# Editing a minibinder against a TetR family regulator

Our target was a TetR family transcriptional regulator C-terminal domain-containing protein from Actinomycetes.

Target sequence: MANLADFDSRPGQVRDALSRQHRDWLALIESELRHAVDAGEIAELDTGLVAFQIDAVLAAANTALRLGDEDAVDKVRRVVDGFLAPPR

Starting minibinder: SDPDEEFEKLIEALAKFSKSGFSSRVERIRFLLESGLRIQRFLNLLADEADEDDPDSDDDDEEEIEVELEIAYYFDKFIALIKIIKKRFDRKS

Structure prediction before any mutation:
Amino acid sequence: MANLADFDSRPGQVRDALSRQHRDWLALIESELRHAVDAGEIAELDTGLVAFQIDAVLAAANTALRLGDEDAVDKVRRVVDGFLAPPR
Amino acid sequence: SDPDEEFEKLIEALAKFSKSGFSSRVERIRFLLESGLRIQRFLNLLADEADEDDPDSDDDDEEEIEVELEIAYYFDKFIALIKIIKKRFDRKS
């Protein structure tokens, strides 16, 4: 069903959907980090901050891949592995 | 190439990989992040192909909305799949 109330409502609805999807993505990352910490598989960390950092690294990797940097995937794996270090 | 077909290949690969299970929560996180890279690359190709098909359109604002709607459509389906996979693993753990 089209939104008939306002011409501006379609771009606003798309923007809202994209924003919601991004929040859902961050929440999934954060939840998995929390569970891994709680299970003792990775060292304690600020799950919200690390989820943000991981998302930023993925965005940077995406840009690098578009520019032909074939090493971007390996770099992401190395950065992420640093975040996922086990407890000492 | 047909974006629906490429997307279905991506989804099938992710679903197939997840059926074997994960050995650890760290491996779940690695799967999630690599899946994120795969979907982002797909969405970039989708957006790039739309620009090439009609770069000189007289109705640029409507074309941008249509591309963003397609992006939202596929990303929403990706997120839904990831949530299903996550629930399966949580139930087995």

Every structure and change in binding described here was computed, and none was checked by experiment.

## The helices around the target's W25

Round one changed the binder's L to W at position 32 and N to H at position 44, both in its second helix. L32 had rested against the target's W25 and I29, while N44 hydrogen-bonded to target N62. Predicted binding was sharply reduced, so the starting design remained the incumbent. W32 lay against target L28 and E32 instead, and H44 lacked the hydrogen bond. The big indole may have fitted poorly where leucine sat.

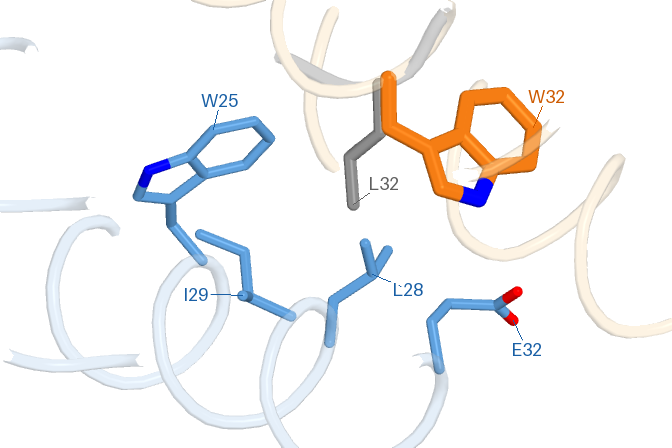
L to W at binder position 32 near target W25, L28, I29 and E32, with the old side chain gray, the new one orange and target residues blue. These views use one predicted model apiece and draw its polar contacts as dashes; the text counts only contacts that most of the models share.

In round two came I to R at position 29 and R to H at position 30. The binder's I29 had contacted target E32, L33 and L84, and its R30 formed a salt bridge with D81. This pair came out far behind in the prediction. The pose shifted, R29 kept only L84, and H30 offered D81 a hydrogen bond. A charge among leucines and a lost ion pair were both plausible costs.

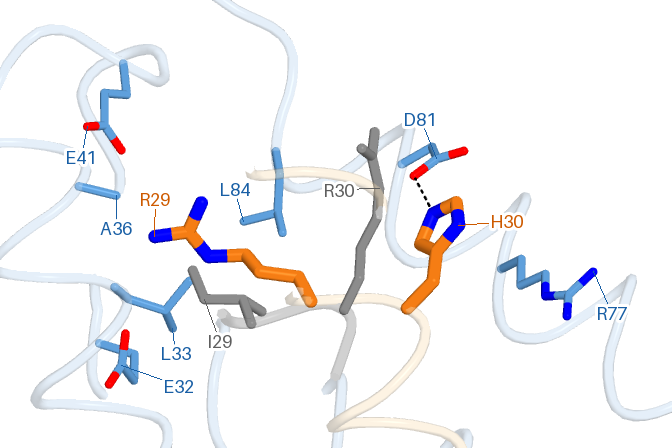
I to R at position 29 and R to H at position 30, with target E32, L33, D81 and L84.

Round three tried Q to H at position 40, which had touched target N62, and I to V at position 79, which had met target W25 and L28 from the third helix. Predicted affinity decreased steeply. The binder moved, H40 only grazed the target, and V79 contacted Q21 instead. Valine was perhaps too short to cover the hydrophobic patch.

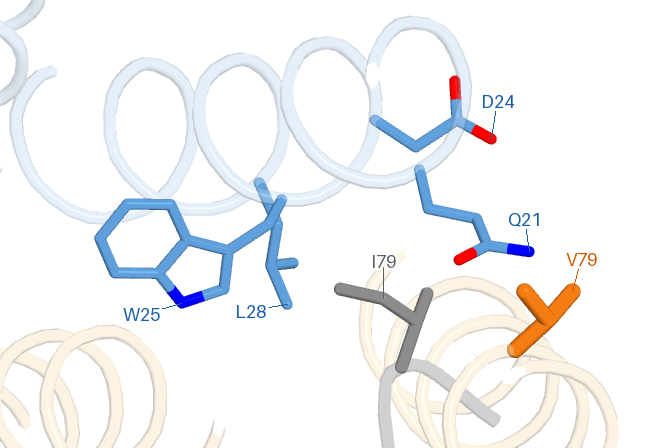
I to V at position 79, with target Q21, W25 and L28.

For round four, the edits were E to L at position 34, previously paired with target R77, and F to M at position 75, previously against target Q21 and W25. Predicted binding was reduced. L34 still touched R77 but could not pair with its charge. M75 kept both neighbors, though a flexible chain may have matched them less well than a flat ring.

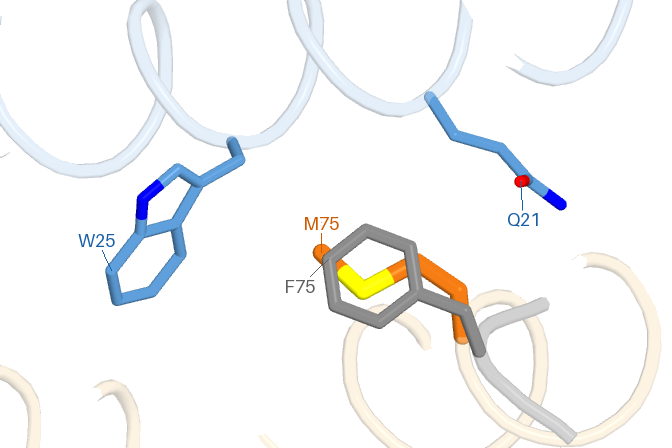
F to M at position 75, with target Q21 and W25.

Round five combined F to V at position 75, the same ring beside W25, with K to V at position 86. That lysine had a hydrogen bond to target S31 and a salt bridge to target E32. The prediction put this design far behind. V75 lost W25, as did the binder's L32, and V86 hardly reached E32. The small side chains probably left too much surface uncovered.

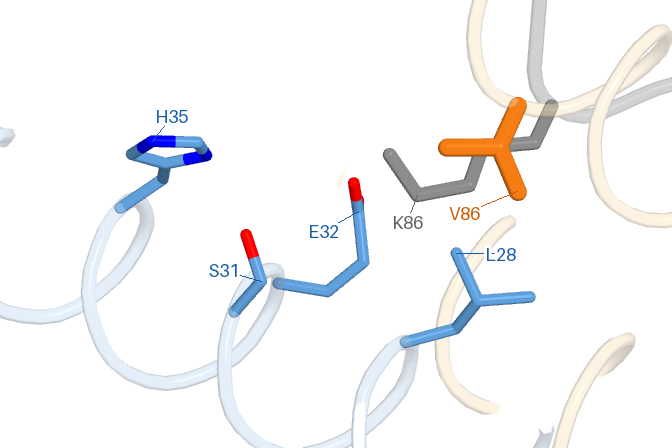
K to V at position 86, with target L28, S31, E32 and H35.

## Charged and polar edges

Round six introduced L to E at position 37, which had leaned on target L58, and K to E at position 86, a partner of target S31 and E32. Predicted affinity decreased. E37 now held a charge against L58, and E86 sat near the like charge of E32. Either mismatch could have been responsible.

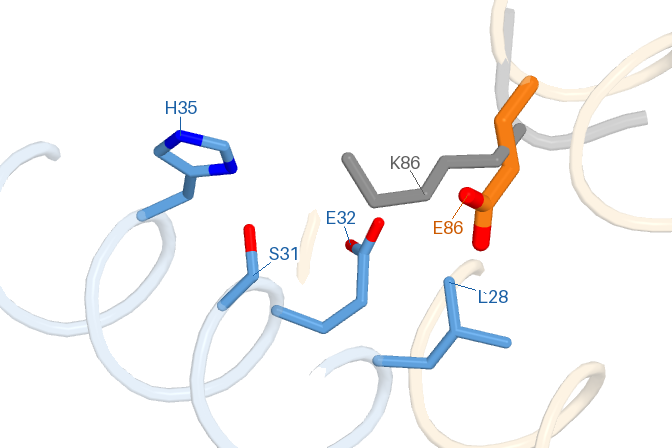
K to E at position 86, with target S31 and E32.

In round seven we had R to E at position 28 and R to Q at position 41. The binder's R28 had formed a salt bridge with target E32, and its R41 lay along L65. The result came out behind in the prediction. Q41 kept its contact, but E28 faced another acid, making repulsion the likelier explanation.

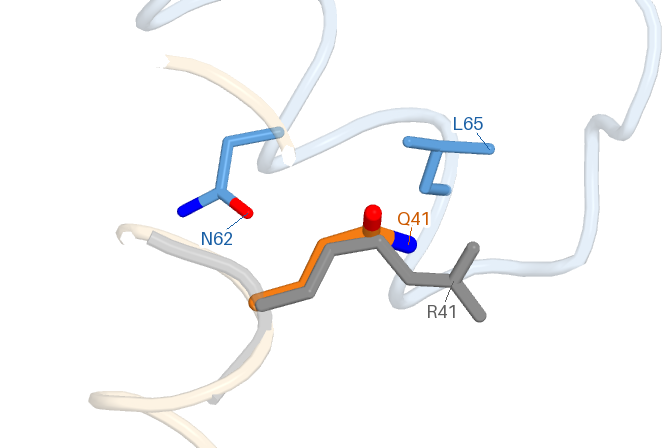
R to Q at position 41, with target N62 and L65.

Round eight made I to N at position 29, beside target E32, L33 and L84, and A to I at position 72, whose contact was a backbone hydrogen bond with target Q21. Predicted binding was greatly reduced. The binder could not be placed reliably, so its contacts could not be read. As in round two, a polar replacement for I29 was a suspect, though the bulkier I72 may also have mattered.

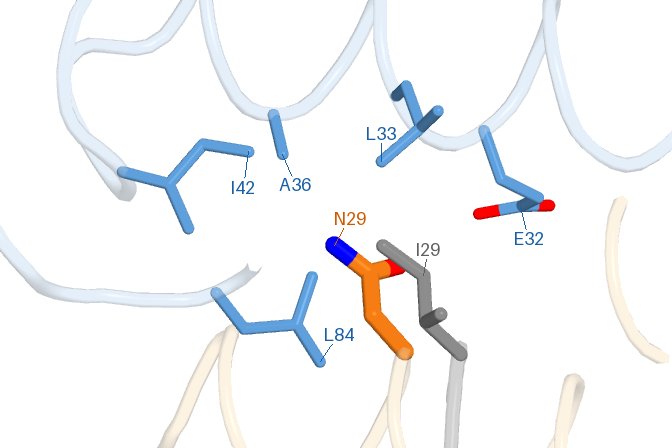
I to N at position 29, with target E32, L33 and L84.

Round nine changed Q to M at position 40 and R to F at position 41, which had touched target N62 and L65 respectively. Predicted affinity decreased, leaving the starting design still the incumbent. M40 moved to L58 and F41 stayed on L65. Farther along the helix, binder residues 25 and 26 lost their backbone hydrogen bonds to target E41, which may have outweighed any hydrophobic gain.

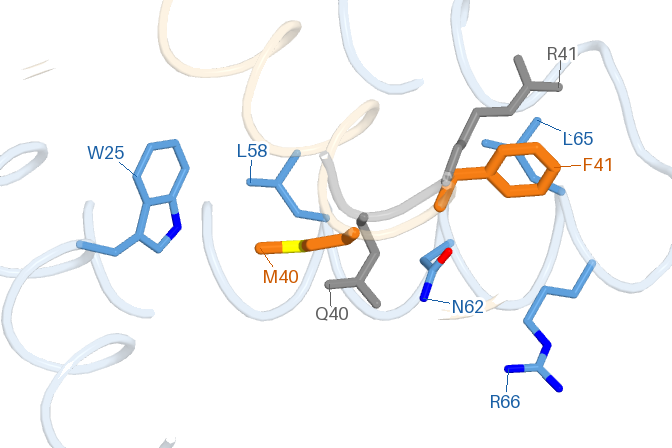
Q to M at position 40 and R to F at position 41, with target L58, N62 and L65.

## The target's E32 and its hydrophobic neighbors

Round ten brought R to H at position 25 and E to V at position 63. The binder's R25 had contacted target H35, A36 and E41, including a backbone hydrogen bond to E41; E63 had no lasting contact. Predicted binding was improved, and this design became the incumbent. H25 kept those interactions and added a hydrogen bond to target E32, although the binder's R28 lost its salt bridge there. V63 remained out of contact. The compact, hydrogen-bonding ring seemed the likelier contributor, but it was never tested alone.

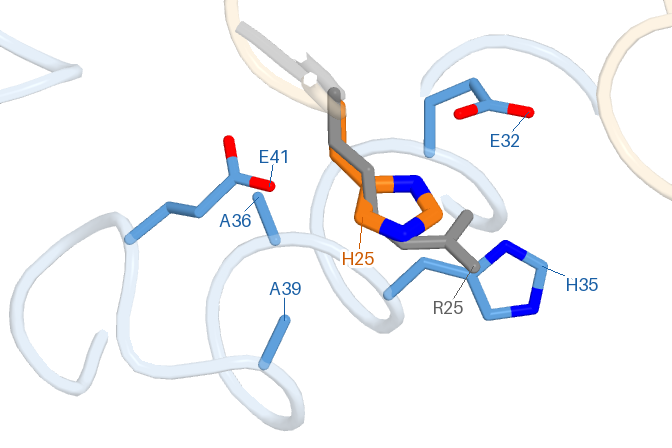
R to H at position 25, with target E32, H35, A36 and E41.

Round eleven tried L to F at position 32, then touching target W25, I29 and E32, and E to R at position 68, then touching V14 and L18. It came out behind the new incumbent in the prediction. F32 kept only E32, and R68 only V14. Like tryptophan before it, phenylalanine lost W25 and I29, suggesting that this site suited leucine's shape better than a ring.

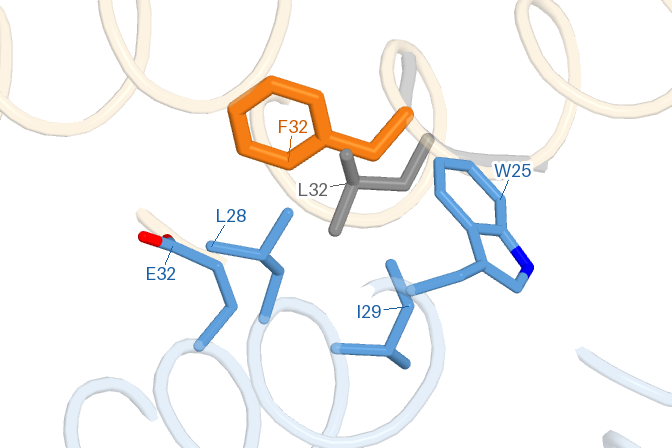
L to F at position 32, with target W25, I29 and E32.

The edits of round twelve were L to I at position 33 and F to H at position 75. The binder's L33 had nestled among target L58, V76, R77 and V80, and its F75 against Q21 and W25. Predicted affinity decreased markedly. I33, branched nearer the backbone, touched I54 and V80. H75 hydrogen-bonded to Q21 but left W25, so a polar bond apparently did not make up for the altered hydrophobic fit.

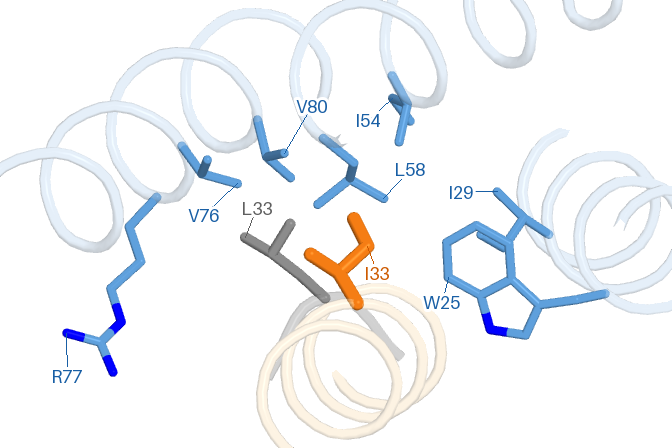
L to I at position 33, with target I54, L58, V76, R77 and V80.

Round thirteen paired L to E at position 69, beside target V14, with K to F at position 86, which had touched target L28 and bonded to S31 and E32. This design came out ahead in the prediction and took over as the incumbent. E69 still touched V14, and F86 lay against E32 without the polar bonds. The binder's L32 gained target L28, and its L37 gained V76. Better seating may have helped, but the contacts did not clearly explain the gain. The lysine's salt bridge was evidently dispensable here.

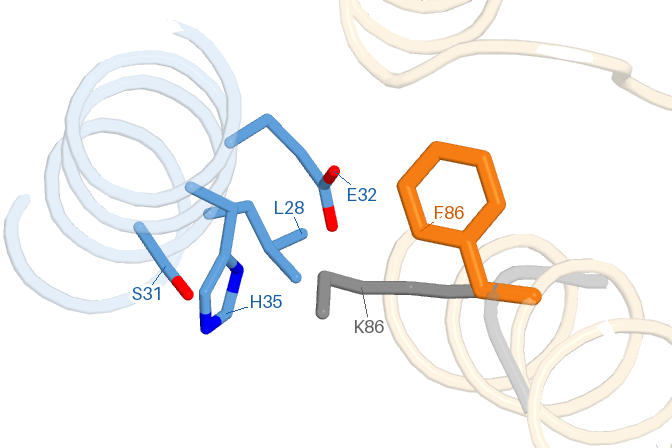
K to F at position 86, with target L28, S31 and E32.

## The loop and the flanks of the helices

Round fourteen made S to G at position 20, in a binder loop, and A to V at position 50, in the second helix. Neither residue had made lasting contact with the target. Predicted binding was essentially unchanged, and the incumbent stayed. The replacements made no steady contact either, which probably explained the indifference.

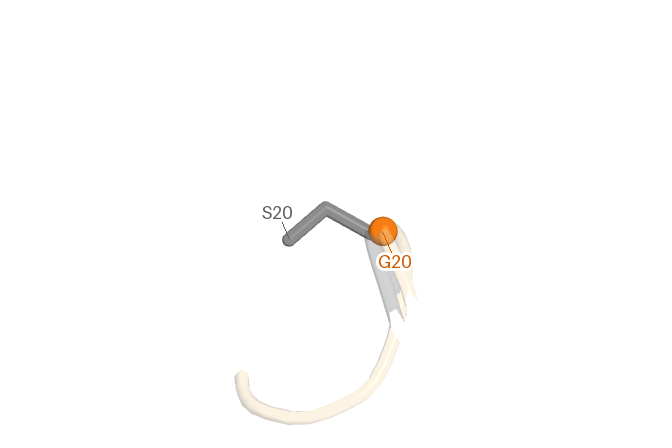
S to G at position 20, with no target residue near enough to draw.

In round fifteen, E to D at position 34 accompanied E to Y at position 68. The old residues had paired with target R77 and touched target L18, respectively. The prediction came out about level, and neither edit was kept. D34 preserved the salt bridge and Y68 the L18 contact, suggesting that charge mattered more than length at position 34.

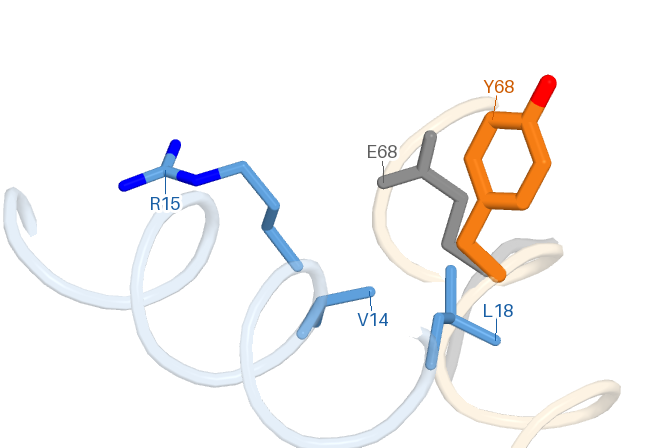
E to Y at position 68, with target V14, R15 and L18.

Round sixteen changed S to H at position 24, a loop residue that had just brushed target E41, and R to K at position 28, which was again paired with target E32 in this incumbent. Predicted affinity decreased. H24 settled against E41 and K28 kept the salt bridge, but the binder's H25 lost its hydrogen bond to E32. That neighboring loss may have been the cost.

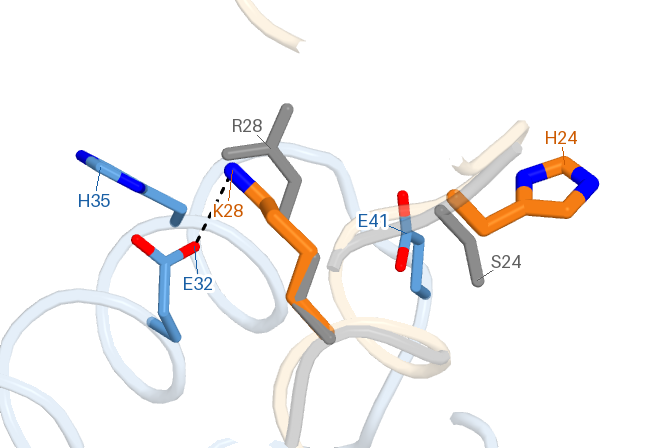
S to H at position 24 and R to K at position 28, with target E32, H35 and E41.

Round seventeen tried R to K at position 41 and I to V at position 71, which had only faint contact with target L65 and L18 respectively. Predicted binding was about the same, so the incumbent held. K41 lost steady contact while V71 met L18. Both positions were probably too peripheral for such conservative edits to register.

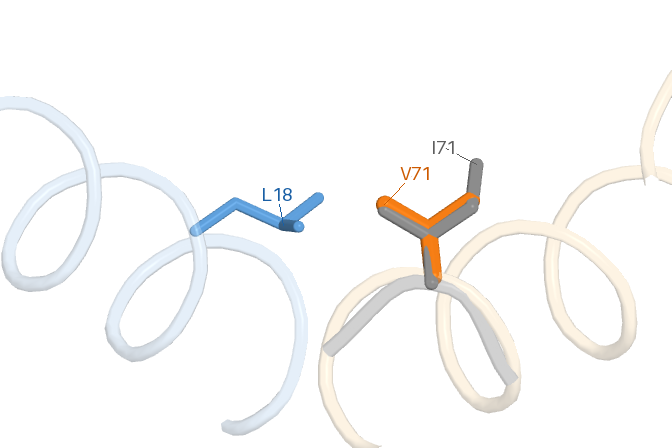
I to V at position 71, with target L18.

Round eighteen made V to T at position 26 and A to S at position 72, which had backbone hydrogen bonds with target E41 and Q21 respectively. Predicted affinity held roughly steady, and the edits were not carried forward. Each new hydroxyl added a hydrogen bond to the same partner. Such bonds may do little more than replace those made with water.

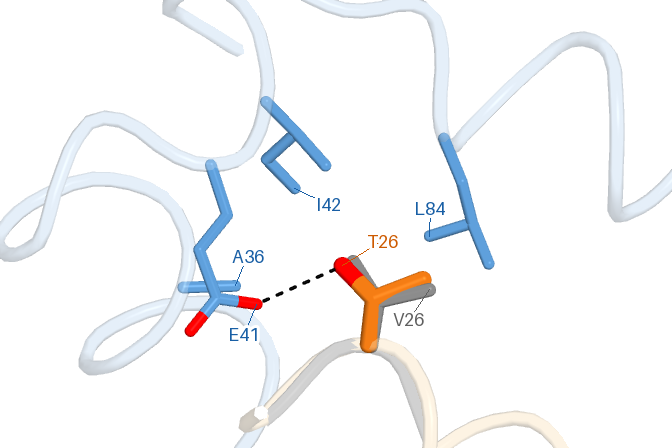
V to T at position 26, with target E41, I42 and L84.

## The interface as a whole

The best design was the incumbent from round thirteen, with R to H at position 25, E to V at position 63, L to E at position 69 and K to F at position 86. Its modelled interface was confident, and it came out far ahead of the start in the prediction.

Final sequence: SDPDEEFEKLIEALAKFSKSGFSSHVERIRFLLESGLRIQRFLNLLADEADEDDPDSDDDDEVEIEVEEEIAYYFDKFIALIKIIFKRFDRKS

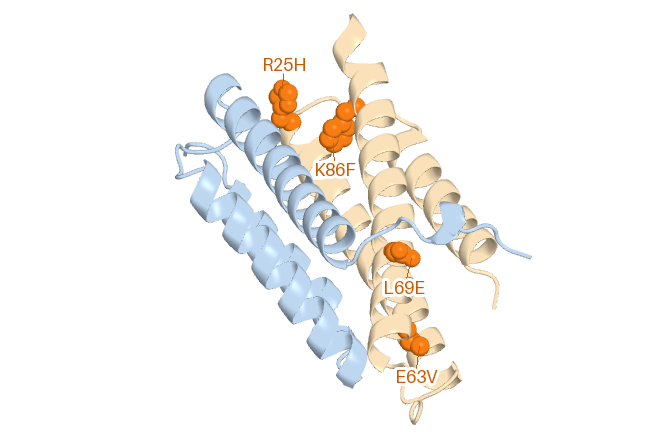
The whole final complex, with the target pale blue, the binder pale orange and side chains that differ from the start as orange spheres.

So what did this target want? Edits always came in pairs, so the preferences at single positions were inferences. The predictions favored a well-fitted hydrophobic center. On the binder's second helix, that meant I29 against target L33 and L84, L32 against W25, L28 and I29, and L33 and L37 around L58. On its third helix, F75, F78 and I79 covered the target's W25.

Around that center, the predictions favored complementary polar groups: binder H25 and R28 at target E32, R30 at D81, an acid at position 34 for R77, and Q40 and N44 near N62. The best design also kept backbone hydrogen bonds from positions 25 and 26 to target E41, and placed the binder's F86 against E32.

The predictions argued against polar side chains at binder positions 29 and 37, aromatic rings at 32, smaller replacements at 75 and 79, and acids at 28 or 86 facing the target's E32. Extra hydroxyls at the margins brought no clear predicted gain, and the favored designs kept their hydrophobic cover over the target's W25.